The target was a halobacterial output domain-containing protein from Natronomonas, possibly just one domain of the full protein. The binder was a 126-residue nanobody. Residues are numbered sequentially along each chain, not by an antibody scheme.

Target sequence: MFRTEWSSERPPSLAVVEAVATVTDSEPTKLPLLNDAINTDALDTLFVPEADDQLRVSFVYDGLDITVDGEGSVTVSPVE

Starting nanobody: QVQLVESGGGLVQAGGSLRLSCAASGRTDDILFLGWFRQAPGKEREIVGAIIWDSDVAYYADSVRGRVTISRDYAQNTVYLQMNSLKPEDTAVYYCAARRPGPDRNPQRPESWDYWGQGTQVTVSS

Backbone model:
Amino acid sequence: MFRTEWSSERPPSLAVVEAVATVTDSEPTKLPLLNDAINTDALDTLFVPEADDQLRVSFVYDGLDITVDGEGSVTVSPVE
Amino acid sequence: QVQLVESGGGLVQAGGSLRLSCAASGRTDDILFLGWFRQAPGKEREIVGAIIWDSDVAYYADSVRGRVTISRDYAQNTVYLQMNSLKPEDTAVYYCAARRPGPDRNPQRPESWDYWGQGTQVTVSS
Repeated sequence: MFRTEWSSERPPSLAVVEAVATVTDSEPTKLPLLNDAINTDALDTLFVPEADDQLRVSFVYDGLDITVDGEGSVTVSPVE
Repeated sequence: QVQLVESGGGLVQAGGSLRLSCAASGRTDDILFLGWFRQAPGKEREIVGAIIWDSDVAYYADSVRGRVTISRDYAQNTVYLQMNSLKPEDTAVYYCAARRPGPDRNPQRPESWDYWGQGTQVTVSS
């Protein structure tokens, strides 16, 4: 499990790609396009500083379980 | 334009289950979220959950998390809200809603959503 943060300066779409790059020891440009796993405009629209703290989205990206929540957290875990 | 029609509301005992349907028609390629709101008497309309239209990923309000599931039937262009373990506090009018892309509006607020159905009543008796 790896945990990082999103913020108004680091939107969820960026935070997710950077987190997965860190976990996989990869350059971000070598990862699959995030937009192929989840609509990045939807993700960044949904998670703004004014969002409900309890809001949570989970999806699979690059074979990892990603969770984004309204408290400003991005969590990367192994699938299963 | 997008048209939304809800169905499946009714009376159910506490602990029971109910499935609501929202049939979507029209220009659905122009929406970003499709989801469910509810409004209990004397309370403000609140989000229950939604699906990200082109990614098939759902999100839920904390008050219902673990008890509801949103899914989509592509053949009928219909979104379902499956509600389990219903409680009397779930009693409300449930509305289907859709939202177009728009960077300046909080998607959890009902006023930021563009299309609305007529609502379907869900009543949970104790």

The site spanned a helical stretch of the target around Ala42, Thr45 and Leu46, the loop residues Ile38 and Asn39, and a second loop running through Asp52 and Leu55 into a strand. It offered hydrophobic side chains and exposed backbone on an otherwise acidic protein. Nothing was measured here: every structure and outcome came from computational prediction.

## F33K and R105L

The first design paired F33K in CDR1 with R105L in CDR3, and the result was a large loss of predicted affinity against the starting nanobody. The binder's Phe33 had rested on the target's Ala42, Thr45 and Leu46, while its Arg105 only grazed Thr45. The variant could not be placed reliably. A charge on that largely nonpolar patch was a plausible cause, though the two mutations were not separated.

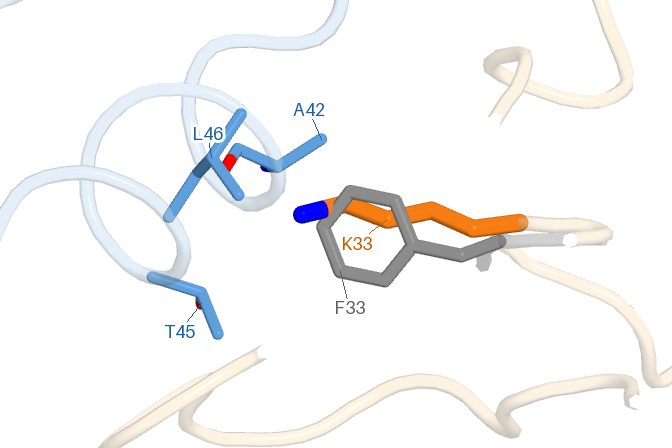
F33K, overlaid on the earlier pose, with the old side chain in gray, the new one in orange and target Ala42, Thr45 and Leu46 in blue. These views use one predicted model apiece and draw its polar contacts as dashes; the text follows the consensus of the predictions, so the two can differ.

## R100L and D104G

With R100L and D104G in CDR3, the binder was predicted to engage the target more strongly than the starting design did. Neither position made a lasting contact before or after, so the contacts did not explain the gain. A change in the loop's preferred shape was one possibility. Both mutations were carried forward in what became the current lead.

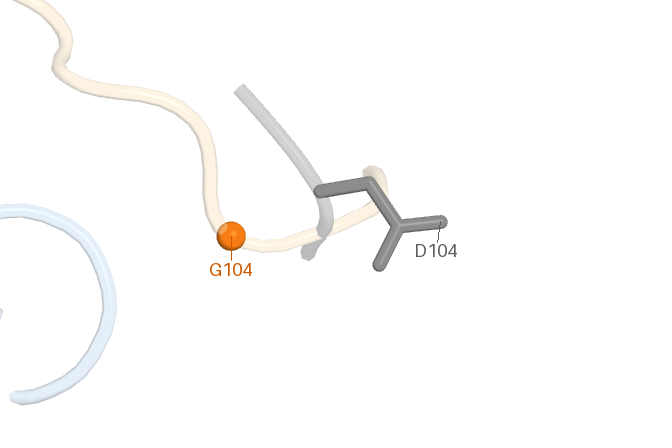
D104G, with no target residue near enough to be drawn.

## F33L and R105H

Under F33L and R105H, the modelled interface became much weaker. No dependable pose replaced the one in which the binder's Phe33 covered target Ala42, Thr45 and Leu46. Leucine kept the hydrophobic character but lacked the broad, flat ring, so shape may have mattered, although the binder's Arg105 had again changed too.

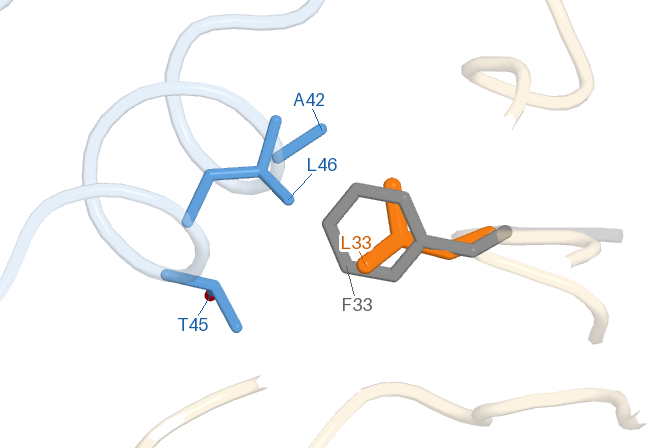
F33L beside target Ala42, Thr45 and Leu46.

## L32M and F33Y

Introduced into the current lead, L32M and F33Y produced a large loss in predicted binding. The binder's Met32 kept leucine's contacts with target Asp41 and Ala42 but not Thr45. Its Tyr33 hydrogen-bonded to the backbone of Ala42 and Leu46, yet packed only against Ala42. Elsewhere, binder Asn106 reached target Val48, and binder Asp54 stopped packing against target Asn39. The new hydrogen bonds apparently did not repay the lost packing.

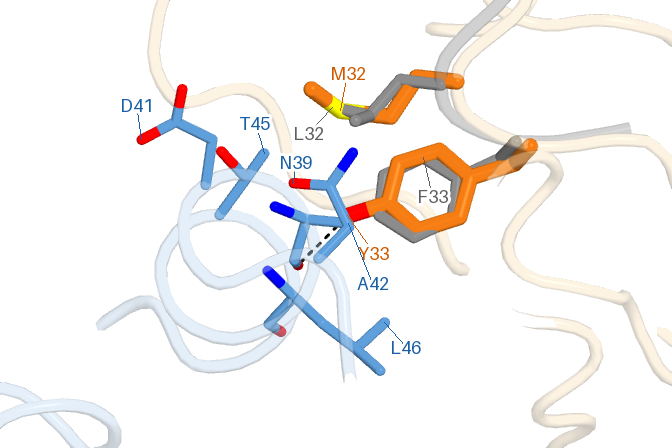
L32M and F33Y with target Asn39, Asp41, Ala42, Thr45 and Leu46.

## I52N and V57L

Swapping in I52N and V57L in CDR2 left a far weaker predicted binder. The binder's Ile52 and Val57 had both leaned on target Ile38, with Ile52 also touching Ala42, and the variant had no convincing pose. Either a polar amide in this hydrophobic cluster or leucine's different branching could have been responsible.

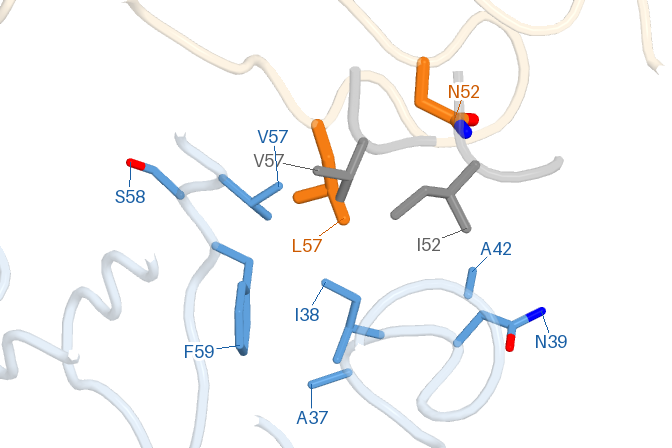
I52N and V57L near target Ile38, Ala42 and Phe59.

## D54R and Q108R

Versus the current lead, the D54R and Q108R variant was computed to bind much more weakly. The binder's Asp54 had hydrogen-bonded to target Asn39, and its Gln108 to the backbone of target Asp52 while touching Leu55. The double mutant found no reliable placement. Arginines might seem suited to an acidic target, but these were perhaps too long for such close polar contacts.

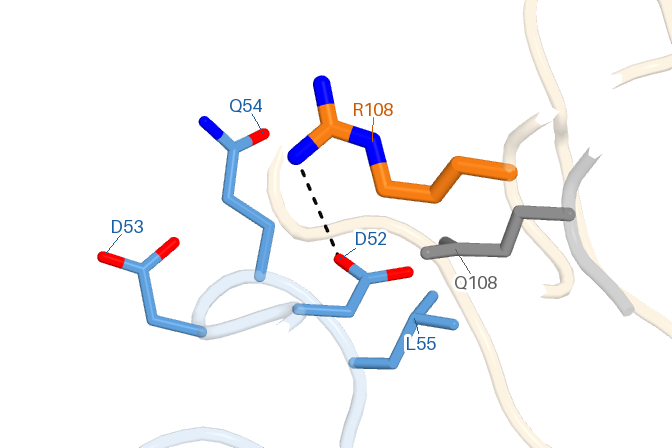
Q108R with target Asp52, Asp53, Gln54 and Leu55.

## L32Y and S55D

Combining L32Y with S55D gave a steep drop in predicted affinity. The binder's Leu32 had lain against target Asp41, Ala42 and Thr45, and its Ser55 had tucked against Ile38, hydrogen-bonding to the backbone of Asn39. The model could not settle on a pose. Both replacements were larger, and the aspartate added negative charge, so either might have disturbed the fit.

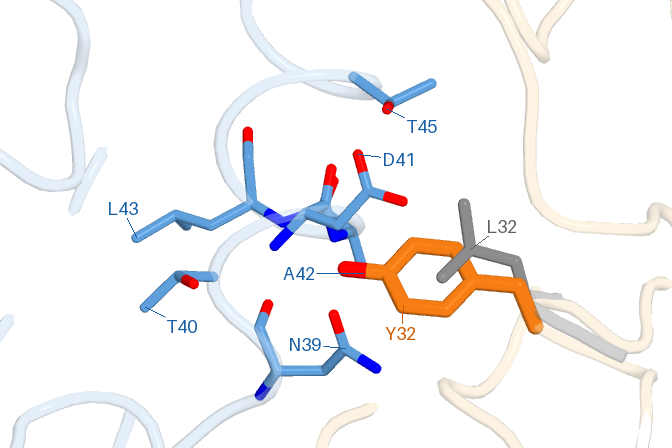
L32Y, overlaid on the earlier pose, near target Asp41, Ala42 and Thr45.

## S55L

The S55L variant was predicted to engage the target far less strongly than the current lead did, and no trustworthy pose emerged. Leucine could not offer serine's side-chain hydrogen bond to the backbone of target Asn39, and it needed more room beside Ile38. This single mutation suggested that binder position 55 called for a small hydroxyl group.

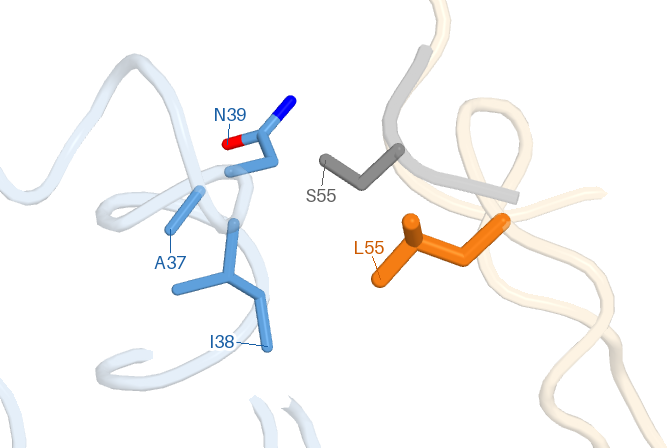
S55L with target Ala37, Ile38 and Asn39.

## F33Y

Under F33Y alone, the computed interface became much weaker, with the binding mode left uncertain. One added hydroxyl was thus enough for a large loss, without any change to the binder's Leu32. Presumably the snug, nonpolar seat on target Ala42, Thr45 and Leu46 accommodated a polar ring tip poorly.

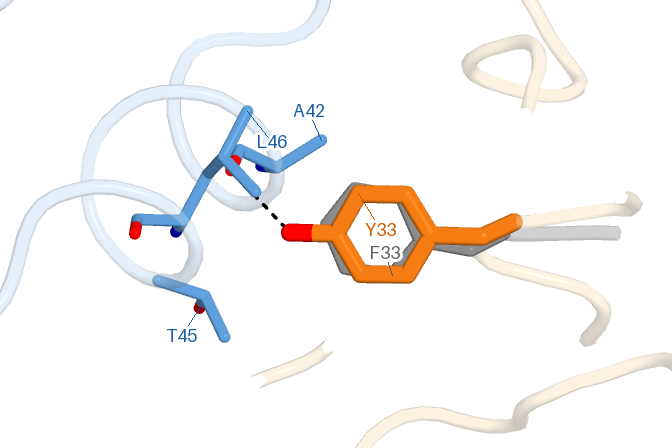
F33Y against target Ala42, Thr45 and Leu46.

## V57I

Introducing V57I produced a gain in predicted binding. The binder's Val57 had touched only target Ile38, whereas isoleucine kept that contact and also reached the target's Phe59 on the strand. The extra methyl group seemed to extend the hydrophobic packing while preserving valine's beta branch. This design became the current lead.

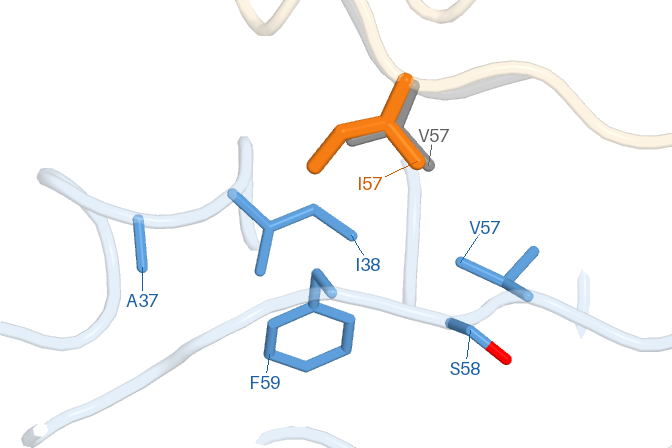
V57I with target Ile38, Phe59 and their neighbors.

## F33H and P107M

With F33H and P107M swapped in, the nanobody ended up a weaker binder in the model. Its His33 hydrogen-bonded to the backbone of target Ala42 and packed against Ala42 and Leu46, and its Met107 kept proline's contact with Leu46. Both positions, however, let go of target Thr45, which may have accounted for the loss.

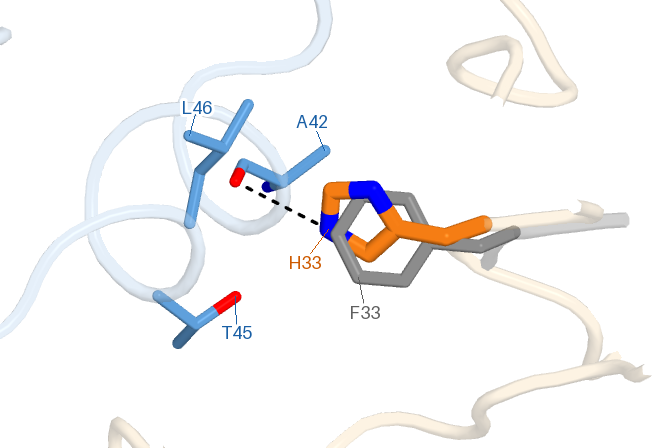
F33H beside target Ala42, Thr45 and Leu46.

## L32F

Next to the current lead, the L32F variant was expected to be much the weaker binder. The binder's Leu32 had sat on target Ala42, and phenylalanine yielded no credible pose. As with the earlier tyrosine, an aromatic ring probably fitted badly against this face of the helix.

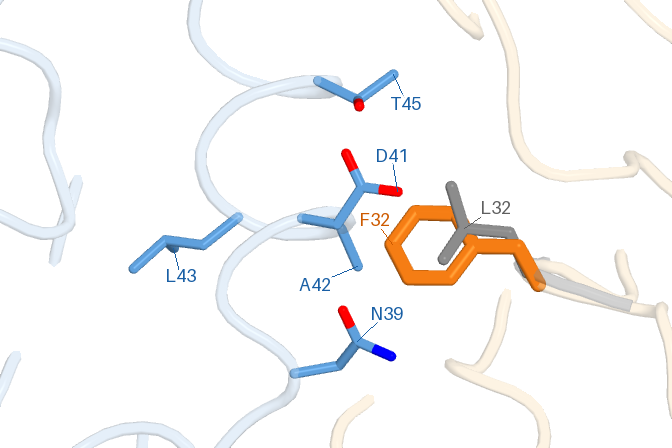
L32F, overlaid on the earlier pose, near target Asp41, Ala42 and Thr45.

## D29S and D54S

The mutations D29S and D54S brought a gain in predicted affinity. Binder position 29, in CDR1, made no persistent contact either way. The binder's Ser54 kept the hydrogen bond to target Asn39, though not the aspartate's packing. Shedding two negative charges may have eased repulsion from the acidic target, but neither mutation could be credited alone. Both joined the current lead.

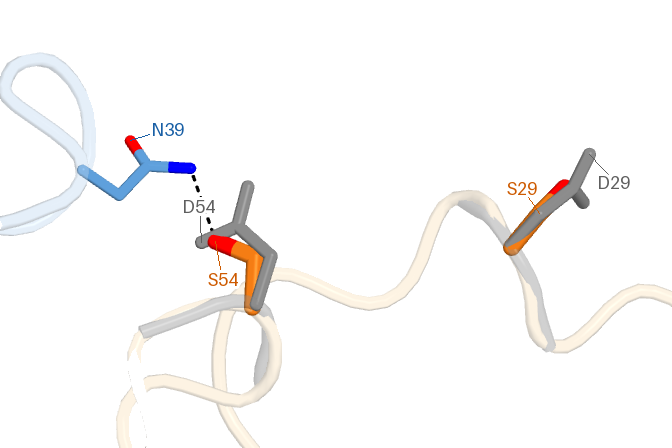
D29S and D54S, with target Asn39.

## I57L and N106F

Carrying I57L and N106F, the binder was modelled as engaging the target much less strongly, and its placement was unresolved. Its Ile57 had bridged target Ile38 and Phe59, while its Asn106 merely brushed Glu50. A second loss with leucine at binder position 57 fitted a preference for beta branching, but a phenyl ring near the acidic loop could also have been at fault.

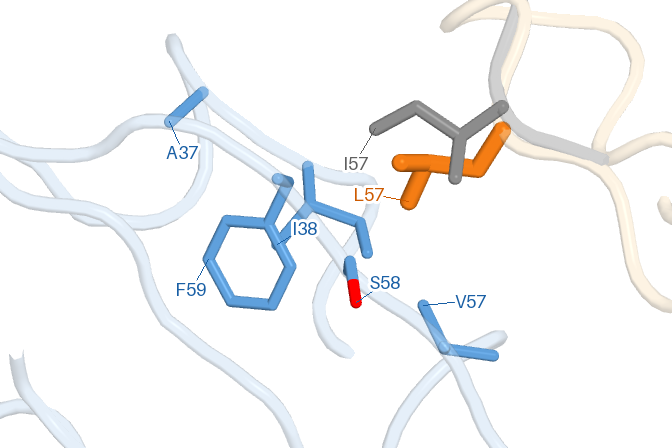
I57L, overlaid on the earlier pose, near target Ile38 and Phe59.

## S54R and P107T

With S54R and P107T, the predicted interface weakened sharply. The binder's Arg54 only skimmed target Asn39, losing serine's hydrogen bond. Its Thr107 held on to Leu46 but, like methionine before it, missed Thr45. Short side chains seemed better placed to reach Asn39, and proline's rigid ring may have helped hold CDR3 against the helix.

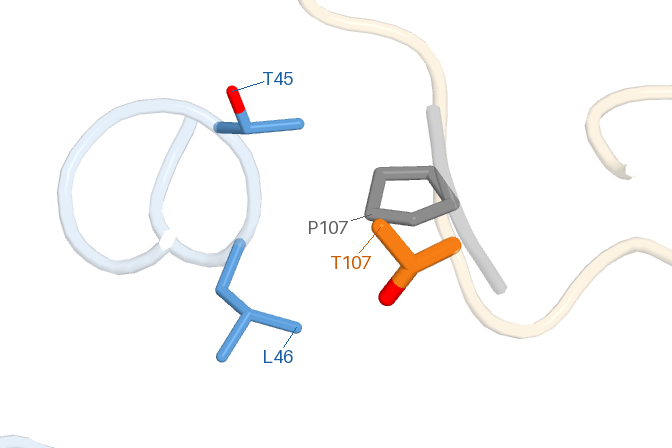
P107T with target Thr45 and Leu46.

## L32V and Q108N

Added to the current lead, L32V and Q108N caused a large loss in computed binding. The binder's Val32 still touched target Ala42, and its Asn108 still met target Asp52, but the hydrogen bond moved from that residue's backbone to its side chain. Binder Phe33 and Pro107 both lost Thr45, suggesting that the shorter side chains had shifted the fit on the helix.

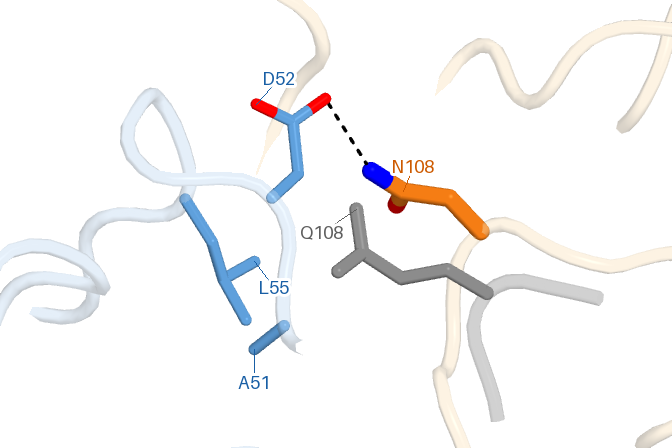
Q108N with target Ala51, Asp52 and Leu55.

## L32G and R99F

Putting in L32G and R99F made for a far weaker predicted binder. Its Gly32 left target Ala42, its Phe99 lacked even arginine's glancing contact with Thr45, and its Phe33 lost Thr45 too. Binder Gln108 gained a hydrogen bond to the backbone of target Leu46 and a contact with Ala51, while framework Arg65 came near the like-charged target Arg56. The nanobody appeared to have slipped on the site.

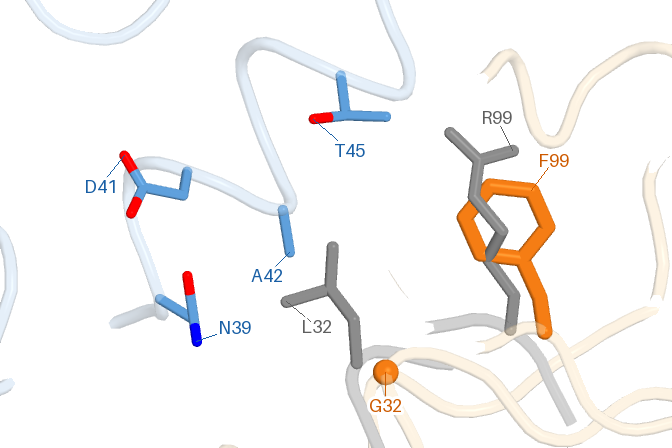
L32G and R99F near target Asp41, Ala42 and Thr45.

## N106D and Q108M

Against the current lead, the N106D and Q108M variant was predicted to be a much poorer binder. Its Met108 packed against target Asp52 without glutamine's backbone hydrogen bond, and its Asp106 put a negative charge near target Glu50 and Asp52. Either could have been costly. Binder Leu32 picked up target Thr45 as Pro107 lost it.

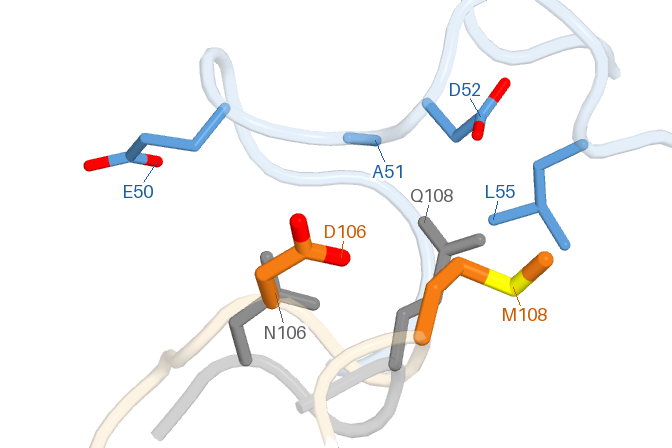
N106D and Q108M with target Glu50, Ala51, Asp52 and Leu55.

## Y59W

The mutation Y59W led to a loss of predicted affinity. The binder's Tyr59 had spanned target Leu46, Leu55 and Val57, and tryptophan kept only the two leucines. Binder Leu32 gained target Thr45, but binder Arg65 drew close to target Arg56. The larger ring probably sat less well against the strand.

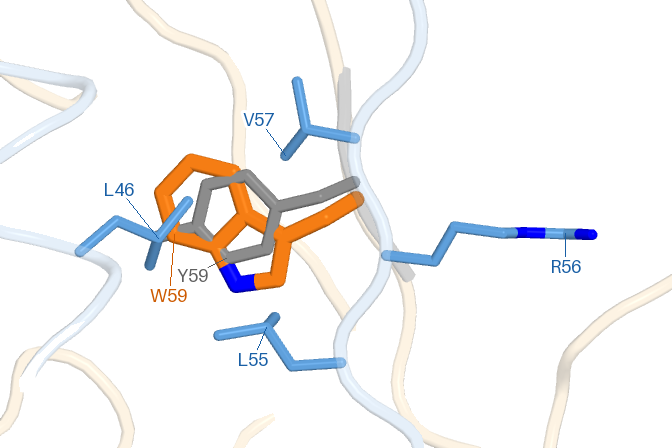
Y59W with target Leu46, Leu55, Arg56 and Val57.

## The resulting design

The best design overall carried D29S, D54S, V57I, R100L and D104G. It was predicted to bind far better than the starting nanobody, although confidence in its modelled interface was only moderate.

Final sequence: QVQLVESGGGLVQAGGSLRLSCAASGRTSDILFLGWFRQAPGKEREIVGAIIWSSDIAYYADSVRGRVTISRDYAQNTVYLQMNSLKPEDTAVYYCAARLPGPGRNPQRPESWDYWGQGTQVTVSS

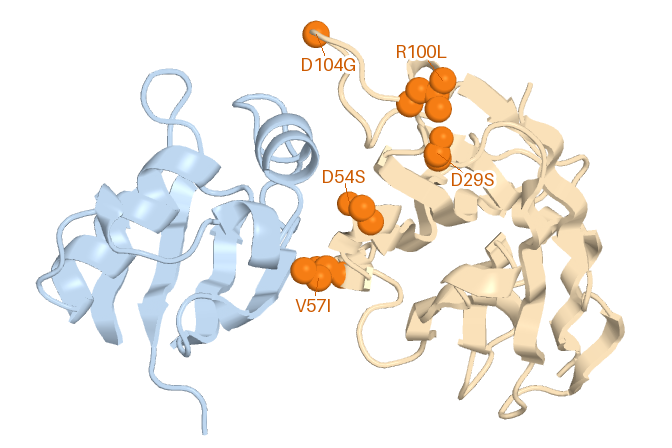
The whole final complex, with the target in pale blue, the binder in pale orange and the side chains that differ from the start as orange spheres.

## What the target favored

The predictions favored closely fitted hydrophobic packing. On the target's Ala42, Thr45 and Leu46, that meant phenylalanine at binder position 33, flanked by Leu32 and Pro107. The binder's Ile52 and Ile57 enclosed target Ile38, with Ile57 extending to target Phe59, and the binder's Tyr59 linked target Leu46, Leu55 and Val57.

Around that core, the models preferred neutral hydrogen bonders of the appropriate length: serines at binder positions 54 and 55 for target Asn39, and glutamine at 108 for the backbone of target Asp52. Framework Asp62 and Arg65 also met target Gln54, but were never varied.

The clearest things to avoid, each tested alone, were a larger ring at binder position 59, an aromatic ring at 32, a hydroxyl on the ring at 33 and a bulky hydrophobe at 55. Paired mutations argued more tentatively against arginine at 54 or 108, leucine at 57, added negative charge, and loosening the hold of Phe33 and Pro107 on target Thr45.